Interviewer: The target is septum formation protein Maf from Mucorales: MPLELPVWRALANKTVVLASASPRRREILQAMGLQDFKVVPTLEPDENNPAAYDTKAAYVSDTAWMKAKEVWDRCQSDASLPKADVVIGADTVVVFNDTVLEKPKDAAHAVTMLRQLSGHTHTALTGVHILAQDIHYQFVTTTKVTFATLTEDDIQECAYGIQGPAALFVSNIEGDYWNVVGLPQHPLYKQLVELVKEKQWS

The starting nanobody, numbered sequentially like the target, is: EVQLVESGGGLVQAGGSLGLSCSASGLIRRQNIMGWYRQAPGKQREFVARINPLGYTKYADTVKGRFTISRDNAKNTVYLQMNSLKPEDTAVYYCSSDSGLPDDYWGQGTLVTVSS

A model of the two together, with the target as the first chain:
């Protein structure tokens, strides 16, 4: 697909690195129009503790920063990795009743989580950090997601075949849909436009 | 260039309190992460606390609940309020900023001595 927006043209000759192994984040970034970027996953275990933070936004923002910074530092010092002009790091959490929900460990755990969320609204928060030479942008995006009341059959089928939000059972979304998938497109686009302007890249 | 200047260090008795400040000058951009590190004699420099421009904070386990980091973006100043001080908190305290990526900027440090 040809690059049509000025921001993608300006970034096409730069080394942009996504500090995430998430296939969904890769797909979202590609769909936005940035086709030629590198993926460098983090090496450090994610042992960041939500209890160390006053808010879930602080937790997700700092986790995203730790990922971006680790990858940035490695790309600057390790000749086997791309020499990054831009690193994008992200982290997403799901919050229900003021509690961060973990990824399901198995089908039984997924069933329990779906029973909790059935007929209720939960929140997806994504922290994003964009690092470039002498530049650091950051934001947190929040989206509310409401499940319809699920039958027991719906819950069992979702638990065995699908992890994460089941799109057929979401009755309402308030906020950025792409945030729920893993990377908020509009806020990221705005920050990349600002980056290109600040760097005077064309 | 960015200059970071710490102040507020000194001698304090165990159980006491002390407030540190760090003034930043030069080409400071509003989206920097700023923080505090410390180095006791004969030990490696260790993380104490950090704060981002939106006010989100992180603390080392050894100081959480006793120390509070804050910032005043209008004054380009970061603060560290240290309560319930212990002799183990004795160290030179350094202010840091990531405004100079890839390398962080550092202050000269301010000595805190906690006597028993």
């Amino acid at each position: 697909m040809p690059l049509e927006l000025p921001v993608w043209r300006a970034l096409a000759n730069k080394t942009v690195v996504l500090a995430s192994a998430s296939p969904r984040r890769r797909e979202i970034l590609q769909a936005m129009g940035l086709q030629d970027f590198k993926v460098v996953p983090t090496l450090e275990p994610d042992e960041n503790n939500p209890a160390a933070y006053d808010t879930k936004a602080a937790y997700v923002s700092d986790t995203a920063w730790m990922k971006a910074k680790e990858v940035w530092d490695r790309c600057q010092s390790d000749a086997s990795l791309p020499k990054a002009d831009v690193v994008i790091g992200a982290d997403t959490v799901v919050v229900f009743n003021d509690t961060v929900l973990e990824k399901p460990k198995d089908a039984a755990h997924a069933v329990t989580m779906l029973r909790q969320l059935s007929g209720h609204t939960h929140t997806a928060l994504t922290g994003v950090h964009i690092l470039a030479q002498d530049i650091h942008y950051q934001f947190v995006t929040t989206t509310k997601v409401t499940f319809a009341t699920l039958t027991e059959d719906d819950i069992q089928e979702c638990a065995y075949g699908i992890q994460g939000p089941a799109a057929l059972f979401v009755s309402n979304i308030e906020g950025d849909y792409w945030n729920v998938v893993g990377l908020p497109q509009h806020p990221l686009y705005k920050q990349l436009v600002e980056l290109v302007k600040e760097k005077q890249w064309s | 260039e960015v200059q970071l200047v710490e102040s507020g260090g000194g001698l304090v008795q165990a159980g006491g309190s002390l407030g540190l400040s760090c003034s930043a000058s030069g080409l400071i951009r509003r989206q920097n992460i700023m923080g505090w590190y410390r180095q006791a004699p004969g030990k490696q420099r260790e993380f104490v606390a950090r704060i981002n421009p939106l006010g989100y904070t992180k603390y080392a386990d050894t100081v959480k609940g006793r120390f509070t980091i804050s910032r005043d973006n209008a004054k380009n100043t970061v603060y560290l309020q240290m309560n319930s001080l212990k002799p183990e908190d004795t160290a030179v305290y350094y202010c840091s900023s990531d405004s100079g990526l890839p390398d962080d900027y550092w202050g000269q440090g301010t000595l805190v001595t906690v006597s028993s």

Designer: Every structure and every effect on binding here is a computed prediction, not a measurement.

Interviewer: What do you expect Asn52Thr+Tyr56Phe, in the binder's CDR2, to do to binding?

Designer: Probably weaken it, so the starting design remains the current lead. Neither design docks convincingly, so contacts cannot explain why.

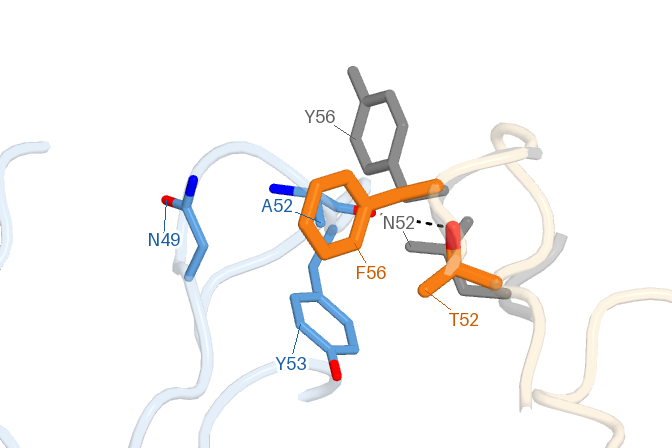
Asn52Thr+Tyr56Phe near target Asn49, Ala52 and Tyr53 (blue), with old side chains (gray) overlaid on the new pose and its side chains (orange). Only one of the repeated predictions is pictured each time, with dashes for its possible hydrogen bonds; only those that persist from model to model count as bonds in the text.

Interviewer: Does Pro102Ile+Asp104Ser, in CDR3, bind less well than the current lead?

Designer: Yes, it is predicted to, and is dropped. It removes a rigid proline and a negative charge, but again there is no reliable pose to interpret.

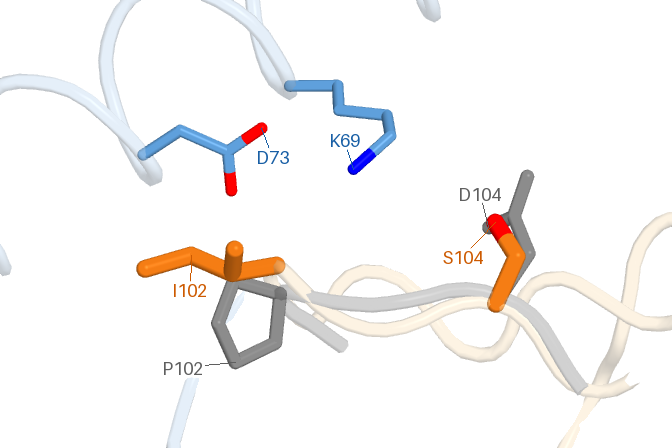
Pro102Ile+Asp104Ser near target Lys69 and Asp73, with the old binder overlaid on the new pose.

Interviewer: What does Asp98Gln, in CDR3, do to affinity?

Designer: It raises predicted affinity and is kept. A credible pose appears, with Gln98 against target Trp65. A neutral amide probably suits that aromatic surface better than a carboxylate, which is costly to bury.

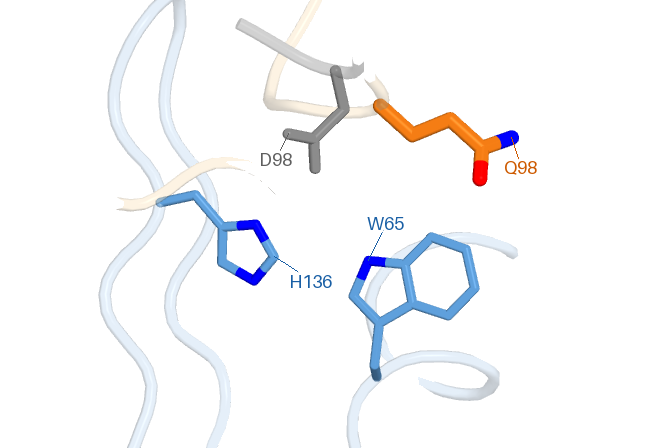
Asp98Gln near target Trp65 and His136.

Interviewer: I need something at least as good as the current lead. Does Asn32Val+Leu101Val clear that bar?

Designer: Yes, it surpasses it in prediction, and both replacements stay. In CDR3, Leu101 touches target Trp72 and Gln76 and shares a backbone hydrogen bond with Asp134; the shorter valine sits against target Leu131, Gln133 and Asp134. Binder Gly100 gains a backbone hydrogen bond to target Trp72. The loop may fit better, though CDR1 position 32 could contribute despite having no consistent contact before or after.

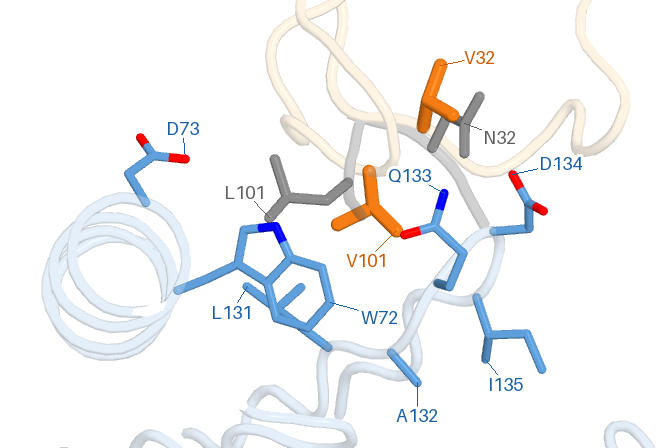
Asn32Val+Leu101Val with target Trp72, Leu131, Gln133 and Asp134.

Interviewer: How should Tyr56Gly+Tyr59Asp, in CDR2, affect binding?

Designer: It is expected to weaken it greatly, leaving no dependable pose. Tyr56 covers target Ala57, Ala58, Ser61 and Val140, packing that glycine cannot supply. Tyr59 bonds backbone to backbone with target Ala52, so either replacement could be responsible.

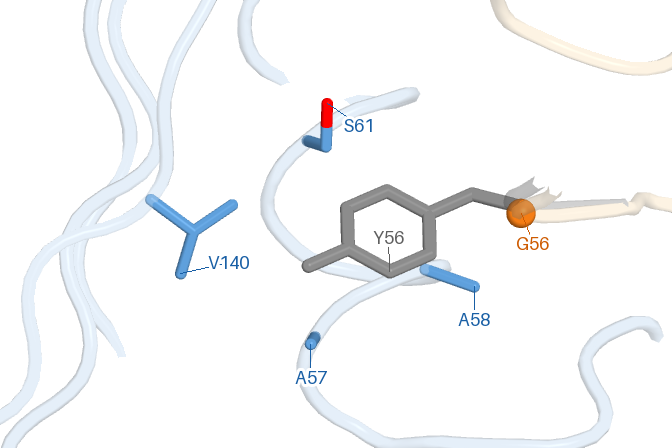
Tyr56Gly, overlaid on the earlier pose, near target Ala57, Ala58, Ser61 and Val140.

Interviewer: Does Arg50Lys+Tyr56Met, also in CDR2, bind less well than the current lead?

Designer: Yes, far less well in prediction, and its placement is uncertain. Arg50 forms a salt bridge with target Asp62 and lies against Trp65. Lysine keeps the charge but lacks the flat guanidinium, and methionine lacks tyrosine's ring, so shape may matter at either site.

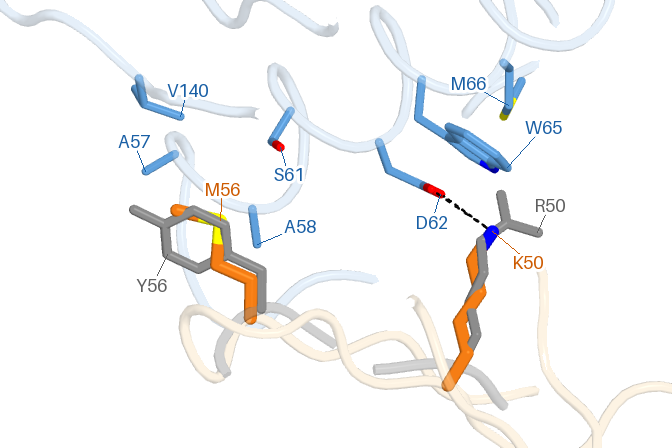
Arg50Lys+Tyr56Met near target Ala58, Asp62, Trp65 and Val140.

Interviewer: What happens to affinity with Ile33Asp+Pro53Val?

Designer: Predicted affinity falls sharply, with no trustworthy pose. Ile33 in CDR1 contacts target Trp65 and His136, while Pro53 in CDR2 meets target Gln138. Placing a charge against those rings may be the main cost.

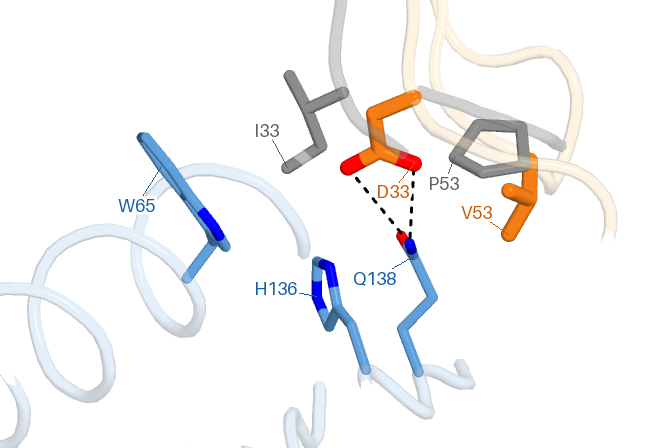
Ile33Asp+Pro53Val near target Trp65, His136 and Gln138.

Interviewer: Does Thr57Ala, in CDR2, at least match the current lead?

Designer: Yes, it is predicted to bind better and is kept. Threonine's hydrogen bond to target Asp54 goes, and alanine only grazes target Ala52, Tyr53, Asp54 and Ala58. However, binder Gln31 and Lys64 gain packing with target Tyr137 and Tyr53, respectively. The smaller side chain may let the surfaces settle together.

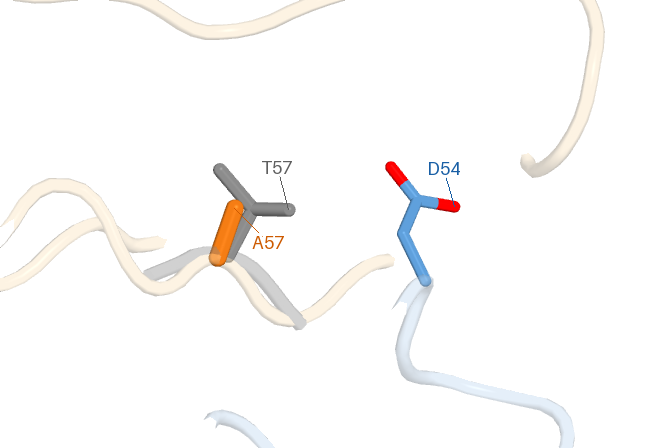
Thr57Ala near target Asp54.

Interviewer: What do you expect from Pro53Asp+Ser99Thr?

Designer: Probably stronger binding, so both go forward. Asp53 turns packing against target Gln138 into a hydrogen bond. In CDR3, Thr99 loses serine's hydrogen bond to target His136 and merely brushes it, Trp65 and Lys69. Binder Gln31 also loses contact with target Tyr137 and Gln138. The new bond may outweigh these losses, but neither replacement appears alone.

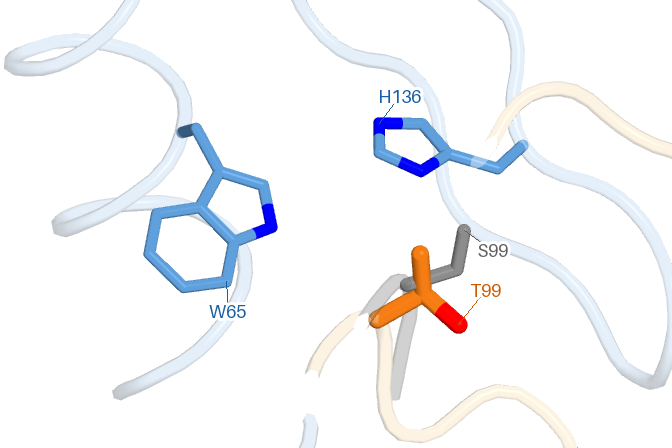
Ser99Thr near target Trp65 and His136.

Interviewer: Does Tyr59Pro bind less well than the current lead?

Designer: Yes, modelled binding is much weaker. The backbone hydrogen bond with target Ala52 disappears, plausibly because proline has no amide hydrogen and constrains the backbone. Binder Lys58 and Lys64 also lose packing against target Ala52, and Lys64 against Tyr53. A new contact between binder Val101 and target Asp134 does not compensate.

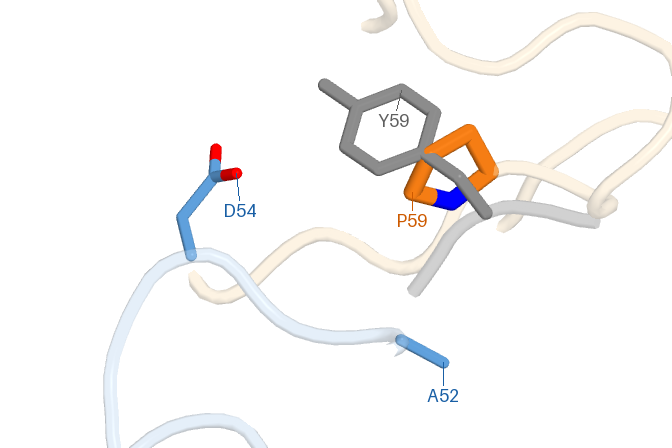
Tyr59Pro near target Ala52 and Asp54.

Interviewer: What does Ile33Leu+Asp53Leu do to affinity?

Designer: It greatly reduces computed affinity. Leu33 still reaches target Trp65 but loses His136, suggesting that branching matters there. Leu53 scarcely reaches target Gln138, and its side chain cannot replace aspartate's hydrogen bond.

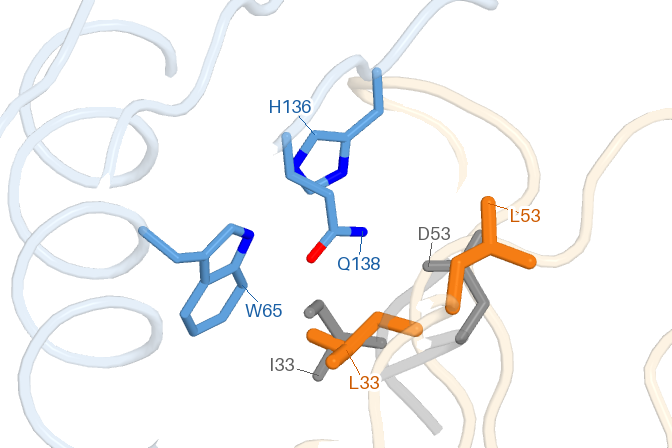
Ile33Leu+Asp53Leu near target Trp65, His136 and Gln138.

Interviewer: Does Ile33Val+Lys58Gln measure up to the current lead?

Designer: No, it is predicted to fall far short, without a settled pose. Lys58 in CDR2 hydrogen-bonds to target Asn48, lies along Ala52 and Tyr53, and forms a salt bridge with Asp62. Glutamine removes that charge, while valine shortens the reach toward target Trp65 and His136. Either could hurt.

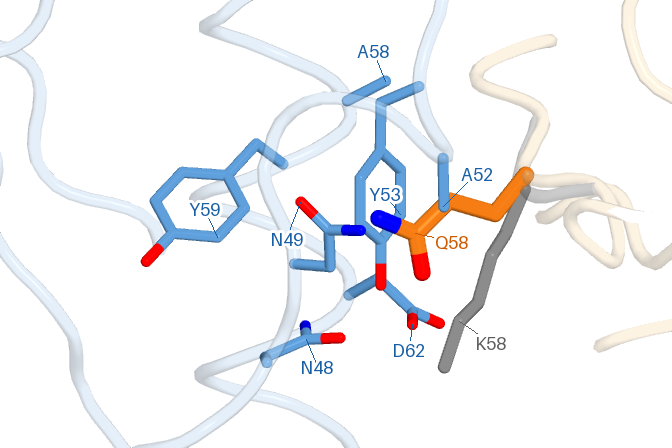
Lys58Gln, overlaid on the earlier pose, near target Asn48, Ala52, Tyr53 and Asp62.

Interviewer: How would Gly100Ala+Val101Leu, in CDR3, change binding?

Designer: The prediction is much weaker binding. Gly100 only skims target Lys69 and Trp72 in the current lead, whereas alanine touches target Leu131 and bonds backbone to backbone with Asp134. Binder Arg30 also gains a hydrogen bond to the backbone of target His136. But Leu101 trades valine's packing against target Trp72, Leu131 and Ala132 for Asp134, a hydrophobic loss that may outweigh those gains.

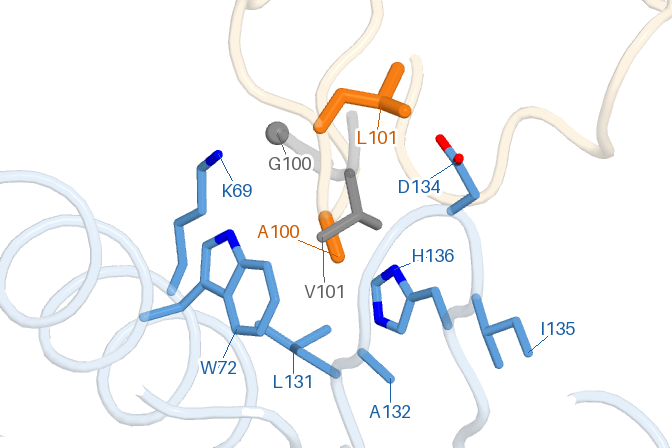
Gly100Ala+Val101Leu near target Trp72, Leu131, Ala132 and Asp134.

Interviewer: Does Asn52Ser+Thr99Ser bind less well than the current lead?

Designer: No, it is predicted to bind better and takes over. Ser52 keeps the hydrogen bond to target Gln138, though it loses asparagine's packing there and its bond to target Ser61. The restored Ser99 regains its hydrogen bond and packing with target His136, and binder Lys58 gains packing against target Asp62. Those gains may explain the result, but neither replacement can be credited alone.

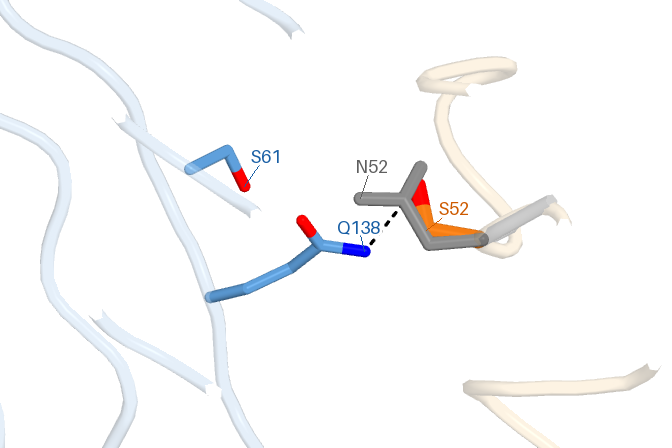
Asn52Ser near target Ser61 and Gln138.

Interviewer: What does Tyr56Arg+Gly100Asp do to affinity?

Designer: Predicted affinity drops steeply, and the pose becomes unreliable. Arginine brings charge to the largely nonpolar target patch around Ala57 and Val140 that tyrosine covers. Aspartate may disturb the loop where glycine's backbone bonds to target Trp72.

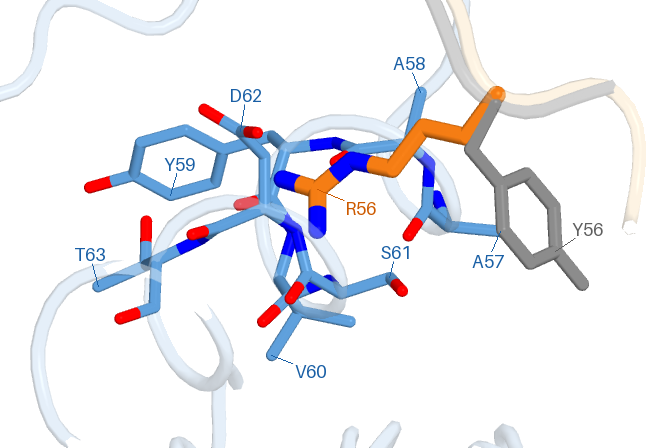
Tyr56Arg, overlaid on the earlier pose, near target Ala57, Ala58, Ser61 and Asp62.

Interviewer: Is Arg50Tyr+Ser52Leu at least as good as the current lead?

Designer: No, it falls far short in prediction, with no clear docking position. Tyrosine cannot make arginine's salt bridge to target Asp62, and leucine lacks serine's hydroxyl for bonding to target Gln138. Both losses plausibly contribute.

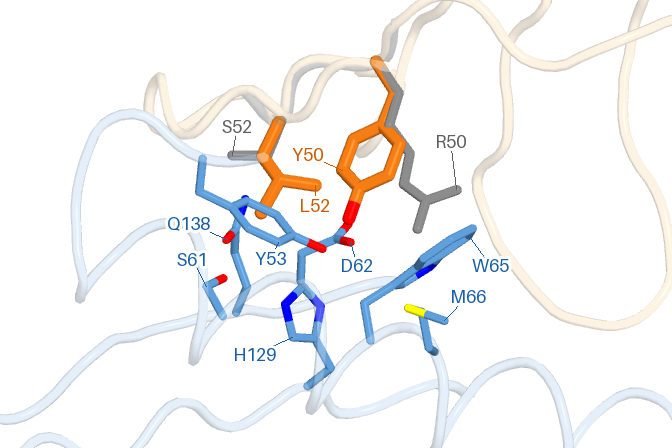
Arg50Tyr+Ser52Leu, overlaid on the earlier pose, near target Asp62, Trp65 and Gln138.

Interviewer: Which design is best overall?

Designer: The one carrying Asn32Val+Asn52Ser+Pro53Asp+Thr57Ala+Asp98Gln+Leu101Val, with serine back at position 99. It has a confidently modelled interface and is predicted to bind far better than the start: EVQLVESGGGLVQAGGSLGLSCSASGLIRRQVIMGWYRQAPGKQREFVARISDLGYAKYADTVKGRFTISRDNAKNTVYLQMNSLKPEDTAVYYCSSQSGVPDDYWGQGTLVTVSS

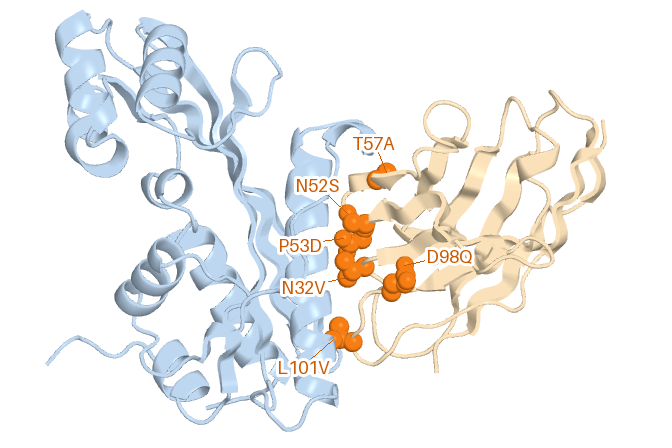
The final complex, with the target pale blue, the binder pale orange and side chains that differ from the start as orange spheres.

Interviewer: What does this target want from a binder?

Designer: The predictions favor surrounding target Trp65 with the binder's branched Ile33, neutral Gln98 and Arg50, which also pairs with target Asp62. In CDR2, they favor small hydrogen-bonding residues at 52 and 53 facing target Gln138, tyrosine at 56 and alanine at 57. Binder Lys58, Lys64 and the backbone at 59 hold the region around target Ala52. In CDR3, they favor Ser99 for target His136, and Gly100 with compact Val101 for target Trp72 and Leu131.

They argue against proline at binder position 59. Replacing Ile33, Arg50, Tyr56, Lys58 or Gly100, or putting leucine at 52, 53 or 101, also looks unfavorable, although that evidence comes entirely from paired replacements.